# Editing an antibody Fv against Csx16

Our target is the CRISPR-associated protein Csx16, from Pseudomonadota.

Target sequence: MTIWLVTRHPGAIEWVARQGIQWDKHAAHLDPCEITAGDTVIGSLPINLAAEICNRGARYFNLSLNLPAHLRGRELDAATLTACEARLEEYIVKKVNS

Starting heavy chain (HC) and light chain (LC), each numbered sequentially: VH: QVQLVQSGAEVKKPGSSVKVSCKASGGTFTYDAFHWVRQAPGQGLEWIGRILPYSGDTNYNQKFKGRATITADKSTSTAYMELSSLRSEDTAVYYCARKHEINPRSAEYWGQGTLVTVSS VL: QIQLTQSPSSLSASVGDRVTITCSASSSVNRLYWYQQKPGKAPKAWIYYASHLASGVPSRFSGSGSGTDYTLTISSLQPEDFATYYCQQEYFGPSTFGGGTKVEIK

Predicted starting complex, target first:
């Protein structure tokens, strides 16, 4: 039962830590073959990868934010993520006909 | 150390409402799920609902939808359950339980229970 | 919403017996939990995610199952195991309990 934090962004790592959330493993990019049933994944995964880990029986918590256009493509620190209403939201993602 | 302390026993008349509190100390509050469960004398456990304090999201057992209201106050680390239109069948011990929403290995904590007696 | 049927509702057994209780769901569930409760006490988390023992639970307890059919097994019943056992399911938020299985001394 492993809790994964999947992000390449130092600001996201700090923001998650500020919520009092602990994780077992961190990766910049997730290899879905490492995910087993009962695992938890926190990150901002592409939809196809989120669907794959859900299919493997993992829970997916998306780091969601309201990103204004002038901040797109910029590295955001934890304070800026908070200002953009960063939050964790659980999703079930399923590929059609899977 | 984590503790959950519930409000004291109550005696209520049919048709009234009751609001039970559950104060958490220790641990995190925001990403914990707070569940309410009741047990009538000699009966099994019955799930009433839960709240996620970080979002305010709630889920209710359909049996109690329309009568039960679950809330949380992050500033006081307290969860509440209100049950309206009470009947004698609502006589039970009401429990709150806390479980970390994200970490399944985290310990689960239960309050001491609150006896609510509904009698005319 | 998903209904859980526990079987048996009660049983009498002797110390050292192997005990198996079942929990059957009306449709597939996400998470299945087992609780132990003794008279006058709050329930205790016992097994989470169908098969993982909560902290402090003796290794004579095991859980198994997937989809709709789940079991809790006590390999060699001990005096402290006489209690009522409940299954609980969770489906993306909403939850229900089974009716309970009372394990009594013979």
């Amino acid at each position: 039962m492993t809790i994964w934090l999947v992000t390449r962004h130092p600001g996201a790592i700090e923001w998650v830590a500020r919520q009092g959330i602990q994780w077992d493993k961190h990766a910049a990019h997730l290899d879905p073959c490492e995910i087993t049933a009962g695992d938890t994944v926190i990150g901002s995964l592409p939809i196809n990868l989120a669907a794959e880990i859900c299919n493997r029986g993992a829970r997916y918590f998306n780091l969601s934010l309201n990103l204004p256009a002038h901040l797109r493509g910029r590295e955001l620190d934890a304070a800026t993520l908070t200002a953009c209403e960063a939050r964790l939201e659980e999703y079930i993602v399923k590929k059609v006909n899977s | 150390q984590v503790q959950l302390v519930q409000s004291g026993a109550e005696v209520k008349k049919p048709g009234s409402s009751v609001k039970v509190s559950c104060k958490a100390s220790g641990g995190t509050f925001t990403y914990d799920a707070f569940h309410w469960v009741r047990q009538a004398p000699g009966q099994g456990l019955e799930w009433i609902g839960r709240i996620l304090p970080y979002s305010g999201d709630t889920n209710y057992n359909q049996k109690f939808k329309g009568r039960a209201t679950i809330t949380a106050d992050k500033s006081t680390s307290t969860a509440y359950m209100e049950l309206s239109s009470l009947r004698s069948e609502d006589t039970a011990v009401y429990y709150c339980a806390r479980k970390h929403e994200i970490n399944p290995r985290s310990a689960e904590y239960w309050g001491q229970g609150t006896l609510v007696t509904v009698s005319s | 919403q998903i209904q859980l049927t526990q079987s048996p509702s009660s049983l009498s057994a002797s110390v050292g017996d192997r005990v198996t209780i079942t929990c059957s769901a009306s449709s597939s569930v996400n998470r299945l939990y087992w609780y132990q409760q003794k008279p006058g006490k709050a329930p205790k988390a016992w097994i989470y995610y169908a098969s993982h023992l909560a902290s402090g639970v003796p290794s004579r307890f095991s859980g198994s199952g997937s989809g709709t059919d789940y079991t809790l097994t006590i390999s060699s019943l001990q005096p402290e195991d006489f209690a009522t056992y409940y299954c609980q399911q969770e489906y993306f938020g909403p939850s229900t309990f089974g009716g309970g299985t009372k394990v009594e001394i013979k």

Every structure here is computed, and every effect on binding is a judgment drawn from a model's rating of that interface, with nothing measured.

## Round 1: HC T28→S + LC H52→W

We begin with HC T28, which grazes target G20, and LC H52, which rests against target M1. With both replaced, predicted binding is weaker, so the starting design remains our incumbent. The serine makes no lasting contact, while the tryptophan still meets M1. These small differences offer no clear explanation.

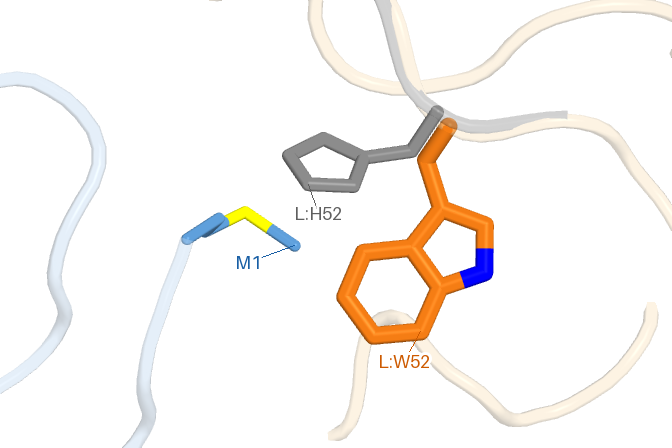
LC H52→W beside target M1, with the old binder overlaid on the new pose; the old side chain is gray, the new one orange and the target blue. Each close-up shows one of several predicted models, with close polar atoms joined by dashes; the text goes by what most predictions agree on, which may be fewer bonds.

## Round 2: HC P104→K

This proline in CDR-H3, the third heavy-chain binding loop, also lies against target M1. Predicted affinity falls sharply with lysine, and the model cannot place the antibody reliably. Proline restricts the backbone, so it may hold the loop in a shape that lysine cannot maintain.

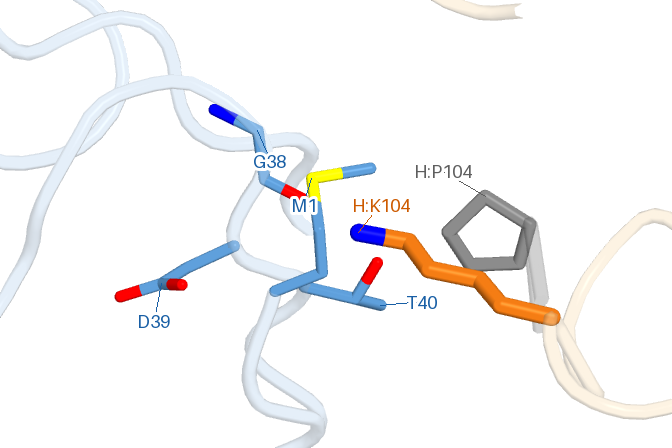
HC P104→K overlaid on the earlier pose, near target M1, G38, D39 and T40.

## Round 3: HC I102→V + HC R105→K

In the same loop, HC I102 nestles against target I21 and F61. HC R105 forms a salt bridge with target D24 and a hydrogen bond to the backbone of target M1. The pair of edits is predicted to destabilize the complex severely, and no trustworthy pose emerges. Valine has less hydrophobic surface and lysine lacks arginine's broad hydrogen-bonding head; either loss could matter.

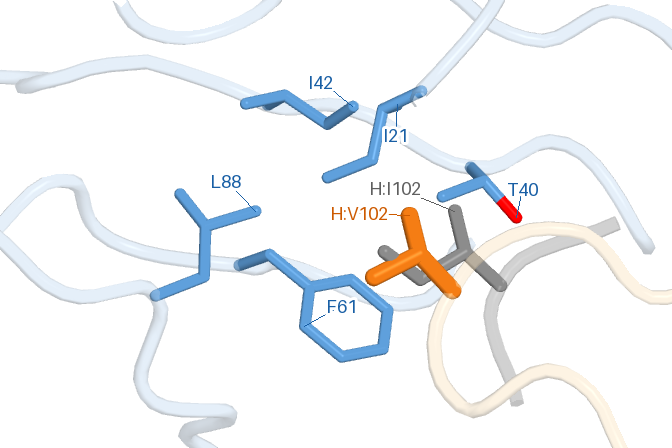
HC I102→V among target I21, T40, I42, F61 and L88.

## Round 4: HC N103→I + HC R105→K

Now the same lysine comes with an edit to HC N103, which touches target I3. Predicted binding is much weaker, and the placement is again uncertain. We might suspect the shared lysine, but neither round tests it alone, and position 103 may need a polar group.

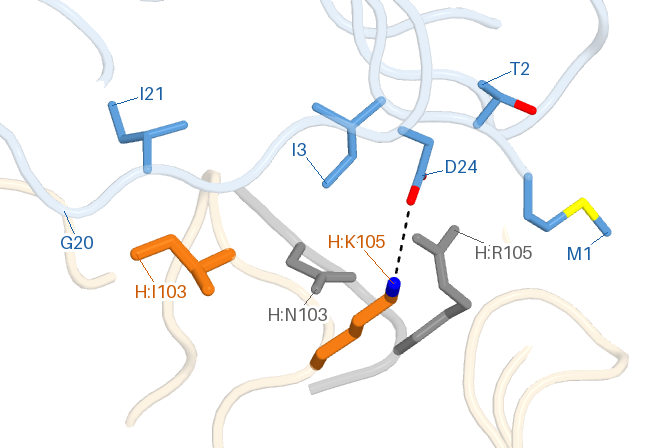
HC N103→I + HC R105→K near target M1, I3, I21 and D24.

## Round 5: HC R105→F

Here only the arginine changes, with its links to target D24 and M1 at stake. Predicted affinity falls steeply. We have no dependable pose to inspect, but an aromatic ring cannot supply either polar interaction, which is a plausible cause.

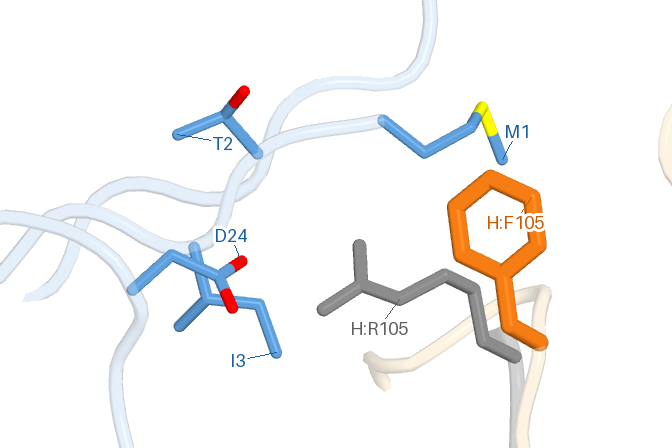
HC R105→F overlaid on the earlier pose, with target M1, T2, I3 and D24.

## Round 6: HC R105→Q

Glutamine puts a neutral hydrogen-bond donor where arginine meets target D24 and M1. The result is far weaker predicted binding, with the pose unresolved. Polarity alone seems insufficient, suggesting that charge, reach or both matter here.

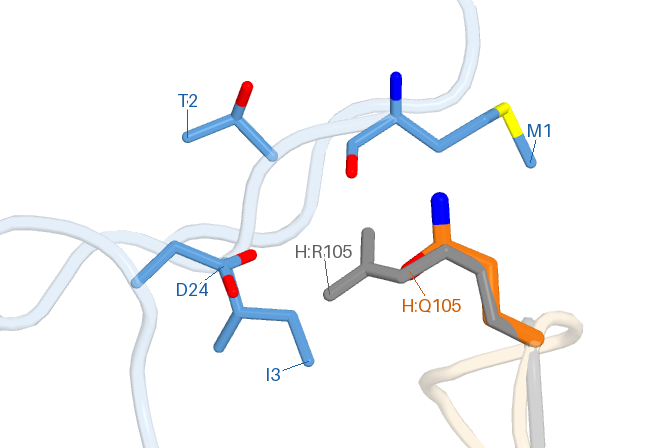
HC R105→Q superimposed on the earlier pose, beside target M1, T2, I3 and D24.

## Round 7: HC Y31→N + LC H52→Y

HC Y31, in CDR-H1, lies across target Q19, I21 and L88, while LC H52, in CDR-L2, touches target M1. Predicted affinity falls, and we keep the starting design. The asparagine hydrogen-bonds to the Q19 backbone but gives up the ring's packing. Since the new LC tyrosine still touches M1, that lost packing is the likelier cause, though the edits are not separated.

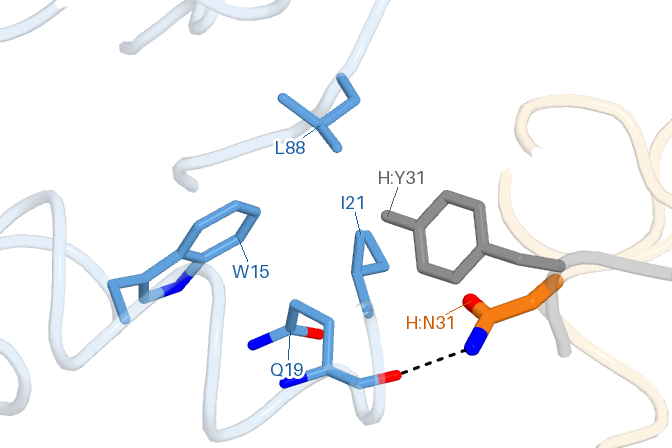
HC Y31→N with target W15, Q19, I21 and L88.

## Round 8: HC E101→L

Back in CDR-H3, E101 makes a salt bridge and a backbone hydrogen bond with target R59. It also touches target F61 and sits near the negatively charged target E90. Leucine is predicted to stabilize the complex, and this variant becomes the incumbent.

The backbone bond and F61 contact survive. Elsewhere, LC R31 gains a salt bridge with E90, and HC Y54 hydrogen-bonds to the backbone of target L88 as HC Y31 loses touch with that residue. Relieving charge repulsion and placing a nonpolar group beside F61 probably outweigh the lost salt bridge.

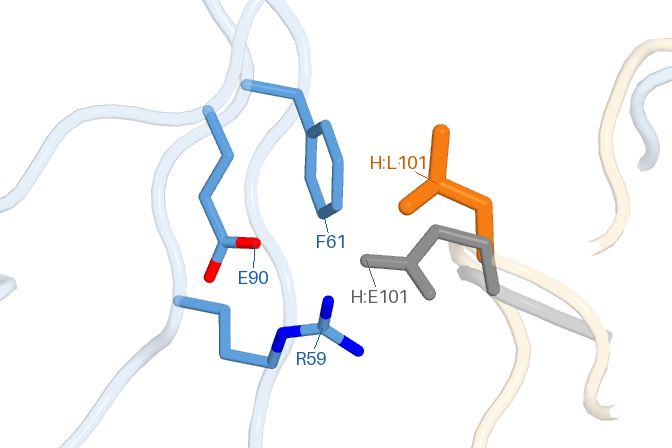
HC E101→L beside target R59, F61 and E90.

## Round 9: HC N103→D

This edit adds a negative charge to the residue lying against target I3, with little change in shape. Predicted affinity rises, so we carry D103 forward with L101. The I3 contact persists, HC I102 gains a backbone hydrogen bond to target R59, and HC R105 settles against target M1. The aspartate finds no new partner on the target, so it may act by organizing the loop.

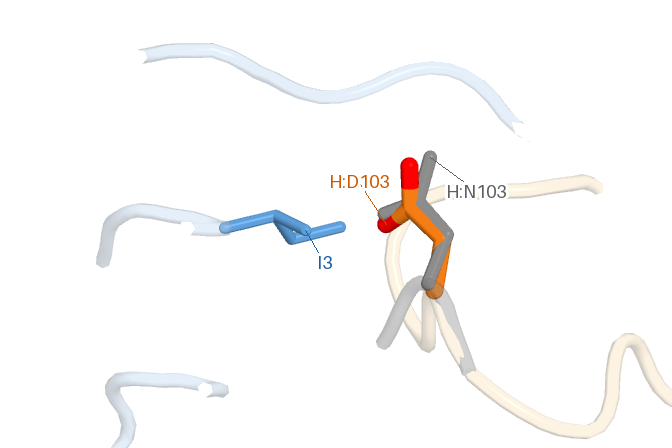
HC N103→D next to target I3.

## Round 10: LC Y48→F + LC Y49→L

Both tyrosines, framework Y48 and CDR-L2 Y49, contact target M1. In the incumbent, Y49 also touches target G38 and hydrogen-bonds to target R59. Together, the edits give weaker predicted binding. Both replacements still reach M1, but leucine loses G38 and R59. That may be the cost, although we cannot rule out the missing hydroxyl at 48.

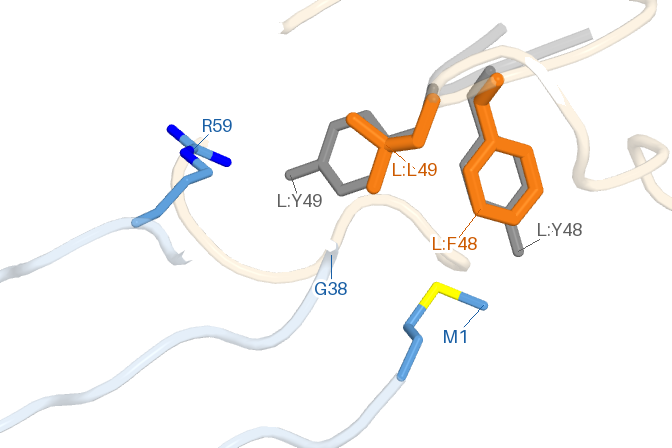
LC Y48→F + LC Y49→L with target M1, G38 and R59.

## Round 11: HC L101→G + LC Y91→L

HC L101 leans on target F61 and bonds through its backbone to target R59; LC Y91, in CDR-L3, meets target I92. This combination is predicted to destabilize the complex greatly. The backbone bond remains, but both side-chain contacts disappear. Lost packing at either site, or glycine's flexibility, could be responsible.

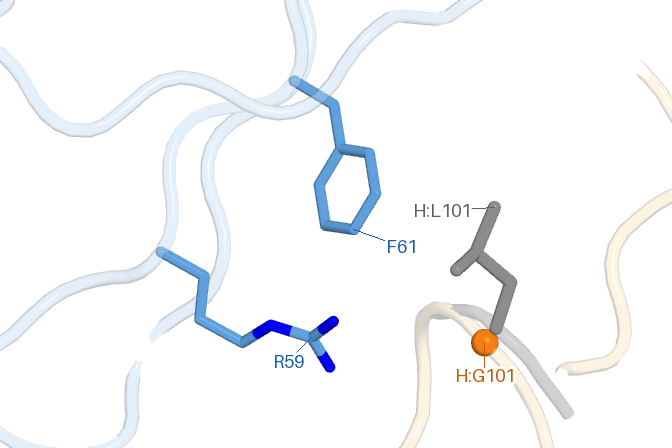
HC L101→G near target R59 and F61.

## Round 12: HC L101→I

What if the leucine beside target F61 and R59 becomes its isomer? Predicted binding is essentially unchanged, and the incumbent keeps leucine. Isoleucine retains the backbone bond but loses F61, and LC Y91 slips away from target I92. Those two packing contacts therefore look dispensable here, which cautions us against blaming them alone for the previous result.

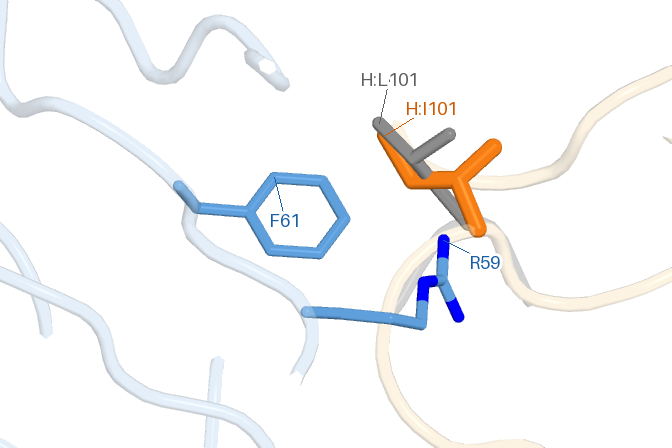
HC L101→I beside target R59 and F61.

## Round 13: LC F92→G + LC P94→L

In CDR-L3, F92 sits against target I92, while P94 has no consistent target contact. Predicted binding is much stronger, and both edits join the incumbent.

The contacts do not explain why. Glycine only brushes I92, and leucine finds no steady partner. The HC I102 backbone bond to target R59 and the LC R31 salt bridge with target E90 both vanish. Perhaps removing a bulky ring and a rigid proline lets the loop relax, but we cannot credit either edit alone.

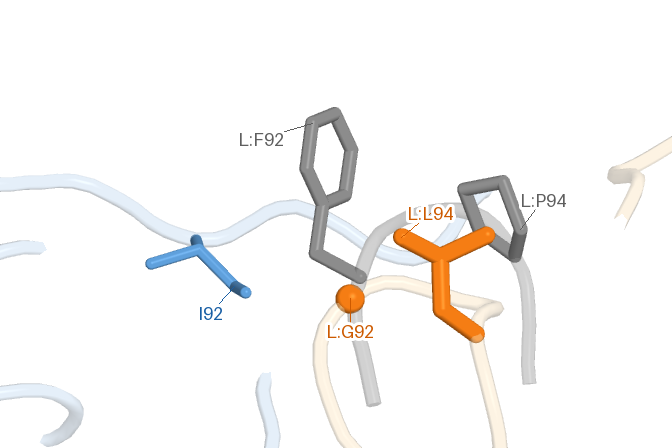
LC F92→G + LC P94→L with target I92.

## Round 14: HC R105→Y

The arginine now lies along target M1 and I3 while keeping its salt bridge with target D24. With tyrosine, predicted affinity falls a long way. The antibody adopts a different pose, in which the ring just skims target L88. As with the other replacements here, the result suggests that arginine anchors the loop near D24.

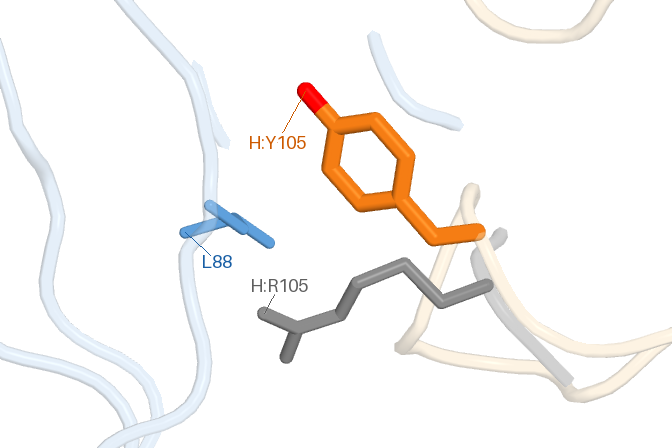
HC R105→Y near target L88, with the old binder overlaid on the new pose.

## Round 15: HC D103→V

Valine replaces the aspartate that rests on target I3. The edit is predicted to destabilize the complex markedly, leaving no reliable pose. Although I3 is hydrophobic, both variants with a branched nonpolar residue at 103 fare badly. The loop's shape may depend on a small polar side chain.

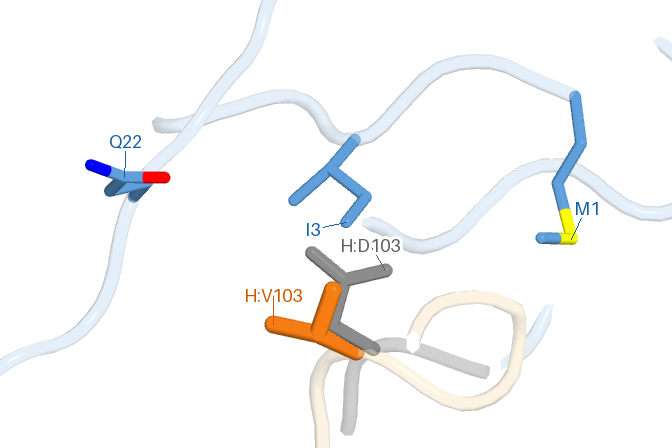
HC D103→V with target M1, I3 and Q22.

## HC E101→L + HC N103→D + LC F92→G + LC P94→L

The round 13 variant ranks highest overall, with a confidently modelled interface and far stronger predicted binding than the start.

Its sequence: VH: QVQLVQSGAEVKKPGSSVKVSCKASGGTFTYDAFHWVRQAPGQGLEWIGRILPYSGDTNYNQKFKGRATITADKSTSTAYMELSSLRSEDTAVYYCARKHLIDPRSAEYWGQGTLVTVSS VL: QIQLTQSPSSLSASVGDRVTITCSASSSVNRLYWYQQKPGKAPKAWIYYASHLASGVPSRFSGSGSGTDYTLTISSLQPEDFATYYCQQEYGGLSTFGGGTKVEIK

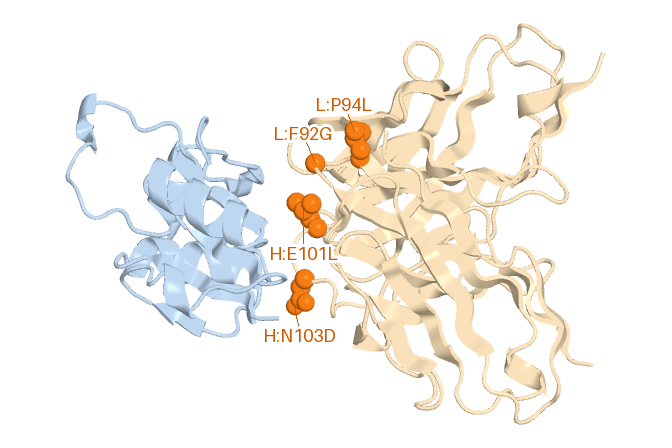
The whole final complex, with Csx16 pale blue, the antibody pale orange and the side chains that differ from the start as orange spheres.

So what does Csx16 want from a binder? The predictions favor an interface centered on CDR-H3. That means leucine or isoleucine at HC 101, avoiding an acid near target E90, and aspartate at HC 103 ahead of asparagine or valine. They favor proline at HC 104 against target M1, and arginine at HC 105 facing target D24, where every neutral replacement tried is costly.

With less certainty, because the edits come in pairs, they favor keeping HC I102 against target I21 and F61, HC Y31 across target Q19, I21 and L88, and LC Y49 beside target M1, G38 and R59. In CDR-L3, near target I92, they support keeping LC Y91 and prefer G92 with L94 to the bulkier, stiffer pairing of phenylalanine and proline.